Pairing a minibinder with a charged, partly oily helical surface

Helices that mix oily side chains with charged ones pose an awkward problem for a binder. Covering leucine, isoleucine and phenylalanine is favorable, but it can also strip water from neighboring arginines, lysines and glutamates, which then need polar partners. A BZIP domain-containing protein from Enterococcus presented such a surface to an 83-residue minibinder with two helices.

All structures and binding outcomes here were computed, and none was measured.

Target sequence: MTLNTNKTSEAQLKATKKYREKIQADDDARKERNRKNQFRTAKSYIRLHSTLEDLEELEELIATRKKVLVE

Starting binder: NSSSDLFSIIYSILADRLVYILERIMEIEEAREKAKKAAKKGGKGAKAIIKILKKIEAQLLDIAIDIVKALKKILRKKQAANS

Predicted complex (target, then binder):
């Protein structure tokens, strides 16, 4: 009785762990795809829509990141 | 044979370089976050990695600012020609 239950529980634990690993891998892939899409959009924006106002805003964002980094 | 074509080519090259630099900065920020998590677990090597990555990121941010300034100069020249 308990031997068969223990083996069934071990198989269920393996299946659950495999499922969780698949869910995490899928979530990681989605996050990476979203980050790449955001970067591609920013690249297009810089090349297609650059005005002095856009570049001044970008310069300020970069300077803010540097200030945060130094602190 | 137009000077605006030359400005457009230079602008595009600098814009592409800027995007490349920004991509490298994003990768370094991600690596710094991973190193911060390792440092919380007591890794002394992680703190040294954080310091190196901060220095590299600061250098890349300076380059990015210089490129933005160059792009602004190109756009200002175009606006001055229209005034």
């Amino acid at each position: 009785m308990t031997l068969n239950t223990n083996k069934t529980s071990e198989a269920q634990l393996k299946a659950t762990k495999k499922y969780r690993e698949k869910i995490q891998a899928d979530d990681d892939a989605r996050k990476e795809r979203n980050r790449k899409n955001q970067f591609r959009t920013a690249k297009s924006y810089i090349r297609l829509h650059s005005t002095l106002e856009d570049l001044e805003e970008l310069e300020e964002l970069i300077a803010t990141r540097k200030k945060v980094l130094v602190e | 044979n137009s000077s605006s074509d030359l400005f457009s080519i230079i602008y595009s090259i600098l814009a592409d370089r800027l995007v490349y630099i920004l991509e490298r900065i994003m990768e370094i920020e991600e690596a710094r976050e991973k190193a911060k998590k390792a440092a919380k677990k007591g890794g002394k090597g992680a703190k040294a990695i954080i310091k190196i990555l901060k220095k590299i990121e600061a250098q890349l941010l300076d380059i990015a600012i210089d490129i933005v300034k160059a792009l602004k100069k190109i756009l200002r020249k175009k606006q001055a020609a229209n005034s």

In the starting model, the binder's first helix faced the target's F39 and its basic K43, R47 and R65. The second lay along the target's nonpolar L52, L55, L58, I62 and L69. Each variant was made by mutating the running best, initially the starting binder.

E57D+A58L+I65V left predicted binding essentially unchanged. On the second helix, the larger L58 reached target K66, L69 and V70, where alanine had only grazed L69. D57 stayed against target L69, while the shorter V65 kept target I62 but lost A63. Gains and losses may have cancelled, and the starting binder was kept.

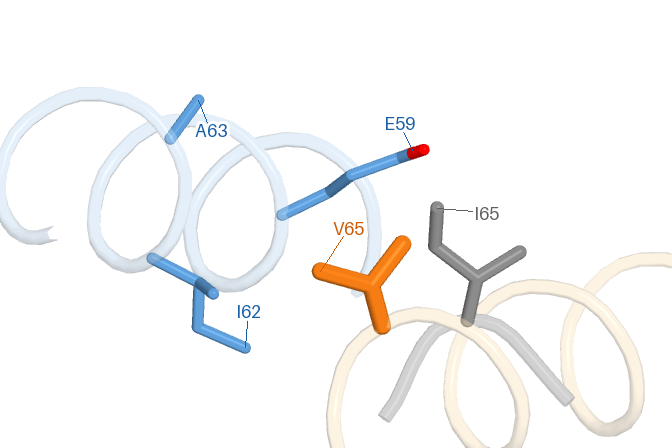
I65V beside target E59, I62 and A63, with the old side chain gray, the new one orange and target residues blue. In every panel, a dashed line is a polar contact in that particular model; the text counts only contacts that most of the models share.

E29T+E30H+A58K+I65V was predicted to diminish binding. H30 removed a negative charge near target E32 and hydrogen-bonded to target R35, but T29 swapped a salt bridge to target R65 for a hydrogen bond. K58 hardly reached the target, and V65 again lost target A63. The lost charge pairing and packing may have outweighed the gains.

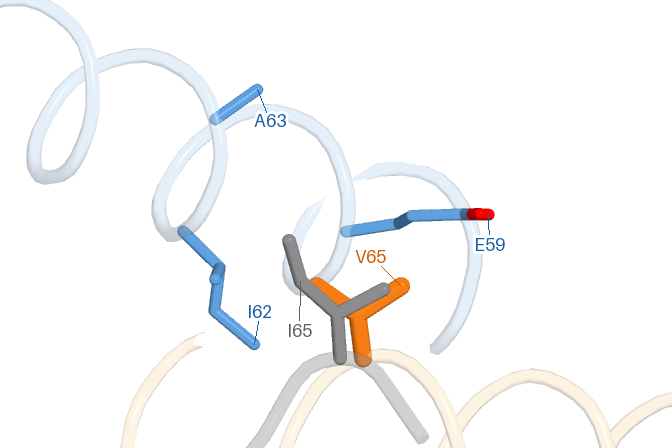
I65V with target E59, I62 and A63.

With S4L+Y20D+E23A+E27D, the modelled interaction got stronger. Two first-helix positions that had lacked lasting contacts now formed salt bridges, D20 with target K43 and D27 with target R35. The small A23 settled against target F39, which glutamate had only brushed, and its backbone hydrogen-bonded to target R35. L4 stayed out of the interface. Acids flanking a small nonpolar residue plausibly suited an aromatic ring set between positive charges. All four mutations entered the running best.

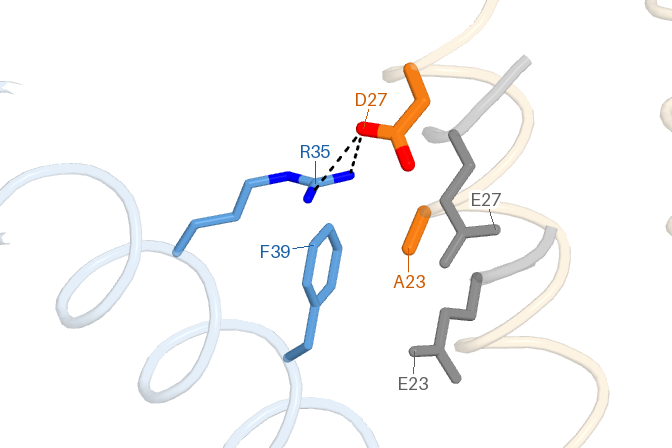
E23A and E27D with target R35 and F39.

A23I+A64V+L71Q underperformed badly in silico. I23 still met target F39 but lost the backbone hydrogen bond to target R35, and V64 touched target I62 as alanine had. Q71 only skimmed target L55, on which leucine had rested. Extra bulk near the ring and a polar amide in an oily patch were both plausible causes.

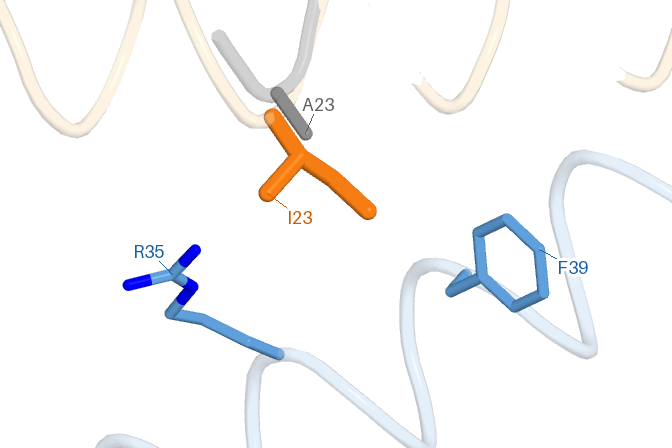
A23I beside target R35 and F39.

S12L+D27G+A58V reduced predicted binding. L12 lay against target R47 as serine had, and V58 gained contact with target K66 and L69. G27, however, gave up the salt bridge to target R35. Since glycine also tends to destabilize helices, it was the likeliest culprit, though it was not tested alone.

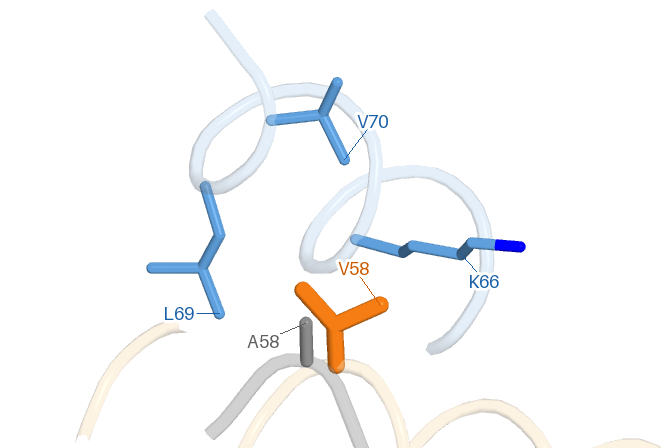
A58V with target K66, L69 and V70.

D16I+A23S+E57V+L61K was predicted to be very harmful. No reliable bound arrangement emerged, so only the old contacts offered clues. D16 had paired with target R47, and L61 had nestled among target I62, R65 and K66. The variant removed that acid and put a lysine where positive neighbors might repel it.

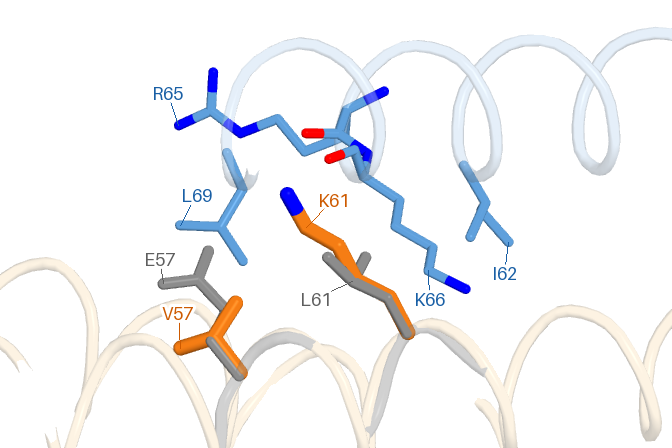
L61K and E57V laid onto the earlier design's pose, with target I62, R65, K66 and L69.

For V68K+L71H+L75I+R76Y, predicted binding also fell sharply, and the binder could not be placed with confidence. The four original residues had together covered target L52, L55 and L58. Replacing the binder's V68 and L71 with charged or polar groups may have spoiled that nonpolar fit.

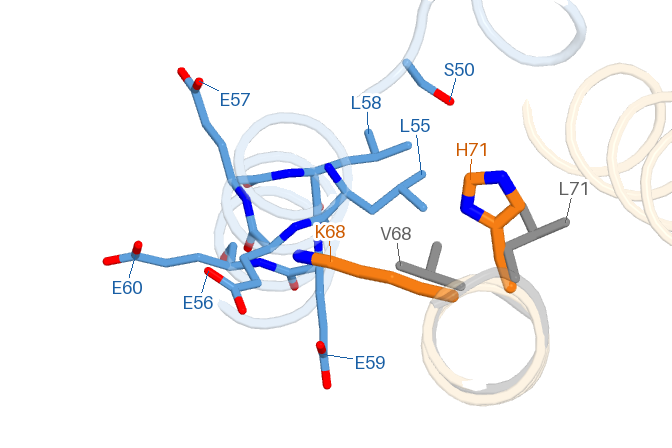
V68K and L71H superimposed on the earlier design's pose, near target L55, L58 and E59.

Y11H+L61D+A64R+K72S made the modelled interaction much weaker, again leaving the bound geometry uncertain. Y11 had hydrogen-bonded to target S50, and K72 had paired with target E59. L61 and A64 had both touched target I62, so charges at those positions would probably have been costly to bury.

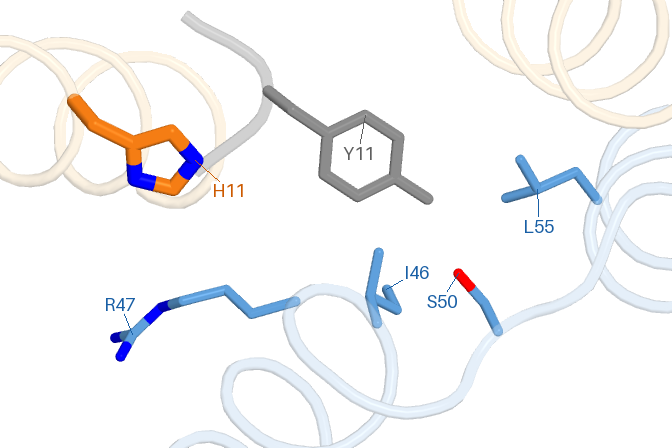
Y11H laid onto the earlier design's pose, with target I46, R47, S50 and L55.

A23I+D62N underperformed in silico. I23 once more lacked the backbone hydrogen bond to target R35, while the neutral N62 made a hydrogen bond to target K66 in place of a salt bridge. Either change could have loosened the hold on the target's basic residues.

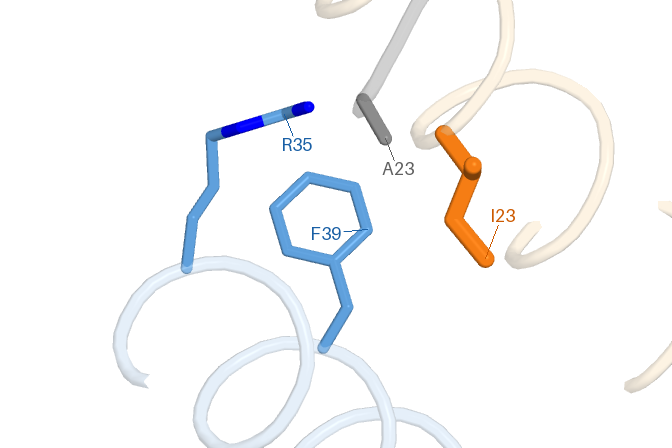
A23I with target R35 and F39.

A58I+I74T was predicted to be harmless, but brought no clear gain and was not kept. I58 reached target K66, L69 and V70, while position 74 remained outside the interface. Elsewhere, binder Y11 moved its hydrogen bond from target S50 to the backbone of target I46, and binder L22 lost target I62. Such shifts may have offset the added packing.

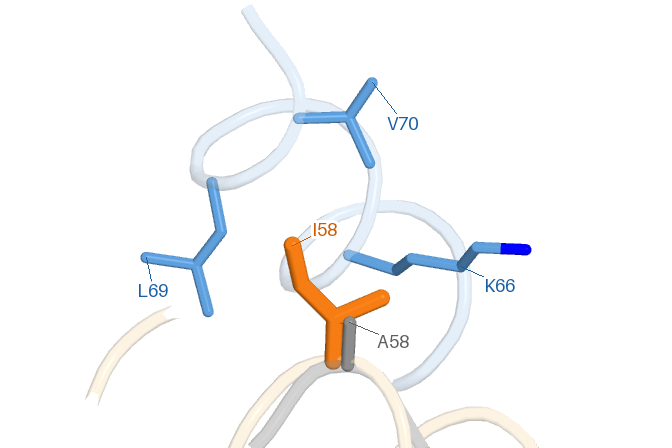
A58I beside target K66, L69 and V70.

Predicted binding was reduced by E29A+I49A+L61V+S83Q. A29 could not keep the salt bridge to target R65, and V61 lost touch with that same arginine while retaining target I62 and K66. Binder positions 49 and 83 had no lasting contacts before or after. Both variants that removed E29 had fared worse, suggesting that its charge mattered.

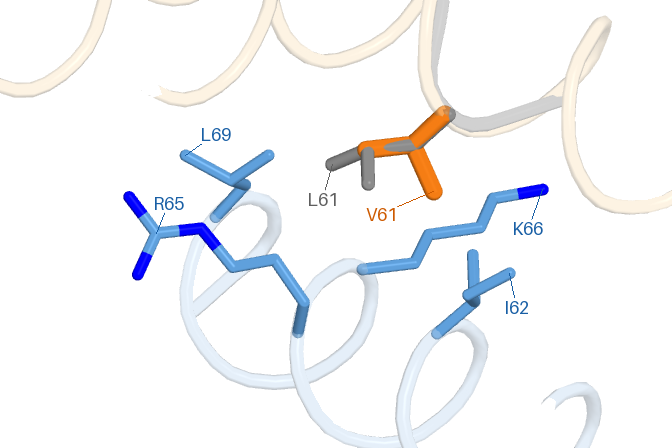
L61V with target I62, R65, K66 and L69.

D16A+D62E+I65L weakened the modelled interaction. E62 preserved the salt bridge to target K66, and L65 kept target I62 while trading target A63 for E59. The more drastic change was A16, which lost both the contact with target K43 and the salt bridge to target R47. That seemed the most probable source of the decline.

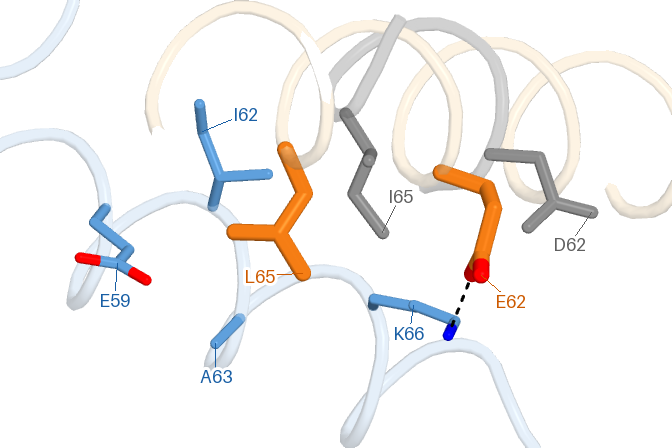
I65L and D62E with target E59, I62, A63 and K66.

D16W+A23I+R32L was predicted to diminish binding greatly. W16 lay against target K43 but could not replace the salt bridge to target R47, and binder D20 lost its own bridge to target K43. I23 again lacked the hydrogen bond to target R35, while L32 stayed peripheral. Much of the first helix's polar network thus disappeared at once, which could explain the size of the drop.

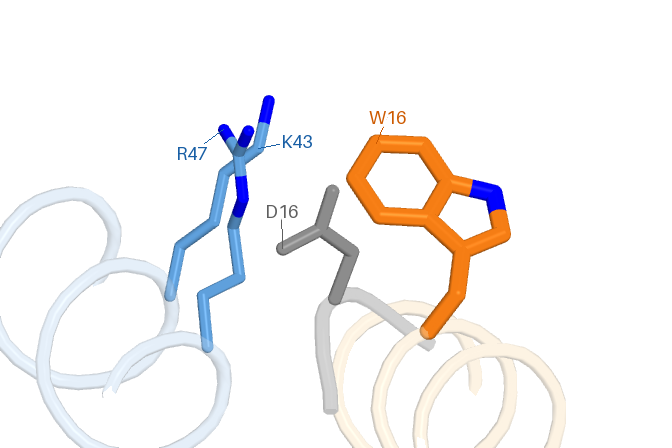
D16W beside target K43 and R47.

Y11F+A58I+L61T outperformed the running best in silico and replaced it. F11 stayed against target R47 but, lacking a hydroxyl, lost the hydrogen bond to target S50. I58 covered target L69 and V70, a reasonable match of nonpolar side chains. T61 kept target K66 while losing target I62 and R65. The contacts did not readily explain the gain, particularly as A58I had appeared earlier without net benefit.

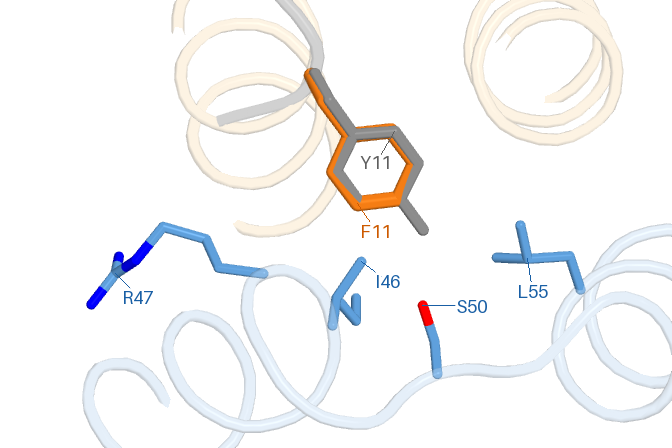
Y11F with target I46, R47, S50 and L55.

After F11Y+I58F, the modelled interaction became far weaker. The restored tyrosine did not recover its hydrogen bond to target S50 and only grazed its surroundings. F58 touched target K66, L69 and V70, but binder S12 and V19 lost contacts with target R47 and A42, respectively. Because tyrosine had been tolerated before, the bulky F58 may have shifted the binder, although the two effects were not separated.

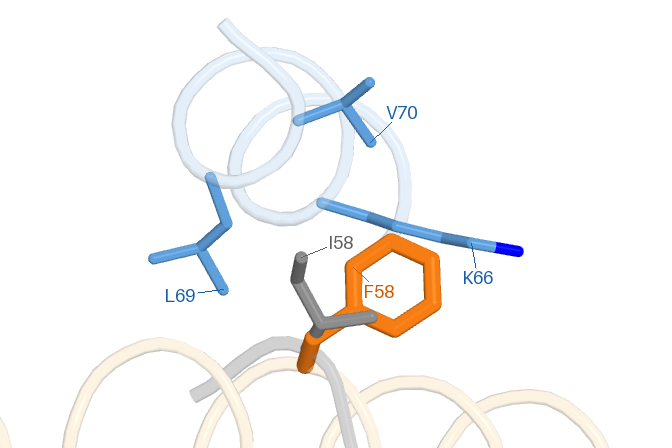
I58F beside target K66, L69 and V70.

G45K+L75K was predicted to boost binding, and both mutations were kept. L75 had rested on target T51 and L52. K75 lay along target L52 and L55 and hydrogen-bonded to the backbone of target S50, while binder F11 gained contact with target L55. Lysine's hydrocarbon stem and polar tip plausibly suited this edge of the oily patch. K45 made no lasting contact, but replacing glycine may have steadied the helix.

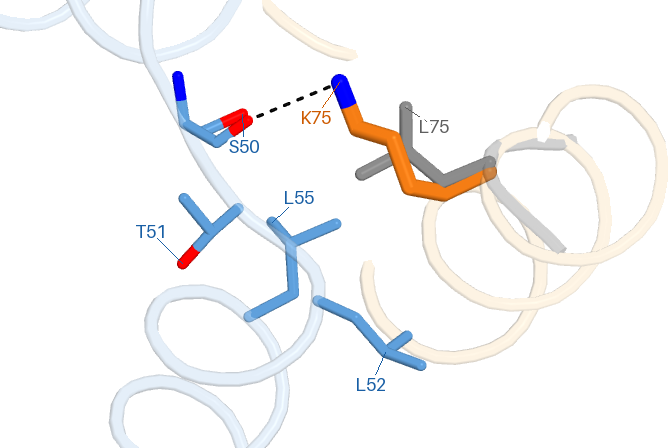
L75K with target S50, T51, L52 and L55.

That variant was the best overall, with predicted binding greatly improved over the start. It carried S4L+Y11F+Y20D+E23A+E27D+G45K+A58I+L61T+L75K.

Final binder: NSSLDLFSIIFSILADRLVDILARIMDIEEAREKAKKAAKKGGKKAKAIIKILKKIEIQLTDIAIDIVKALKKIKRKKQAANS

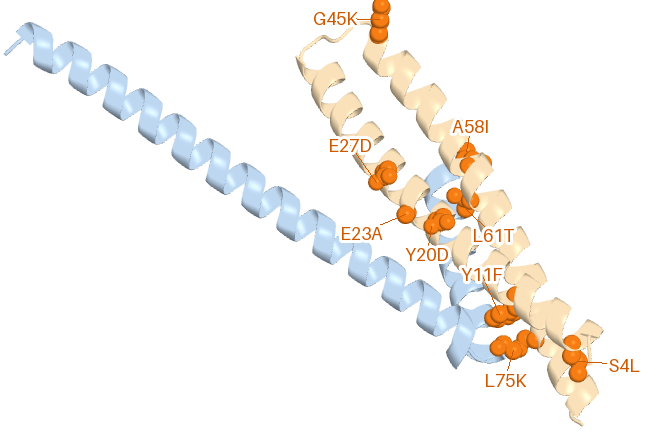
The whole final complex, with the target pale blue, the binder pale orange and side chains that differ from the start as orange spheres.

For this target, the predictions favored acids opposite its basic residues: binder D16, D20, D27, E29 and D62 facing target R47, K43, R35, R65 and K66, respectively. They favored a small A23 against target F39, and nonpolar F11, I58, I65, V68 and L71 over the target's oily surface. At the margins, binder K72 paired with target E59 and K75 reached the target's backbone, while position 61 accommodated uncharged leucine or threonine.

Because mutations always came in groups, these individual preferences remained inferences. The predictions went against variants that removed the paired acids, put isoleucine at binder position 23 or phenylalanine at 58, placed charges at 61, 64 or 68, or made 71 polar.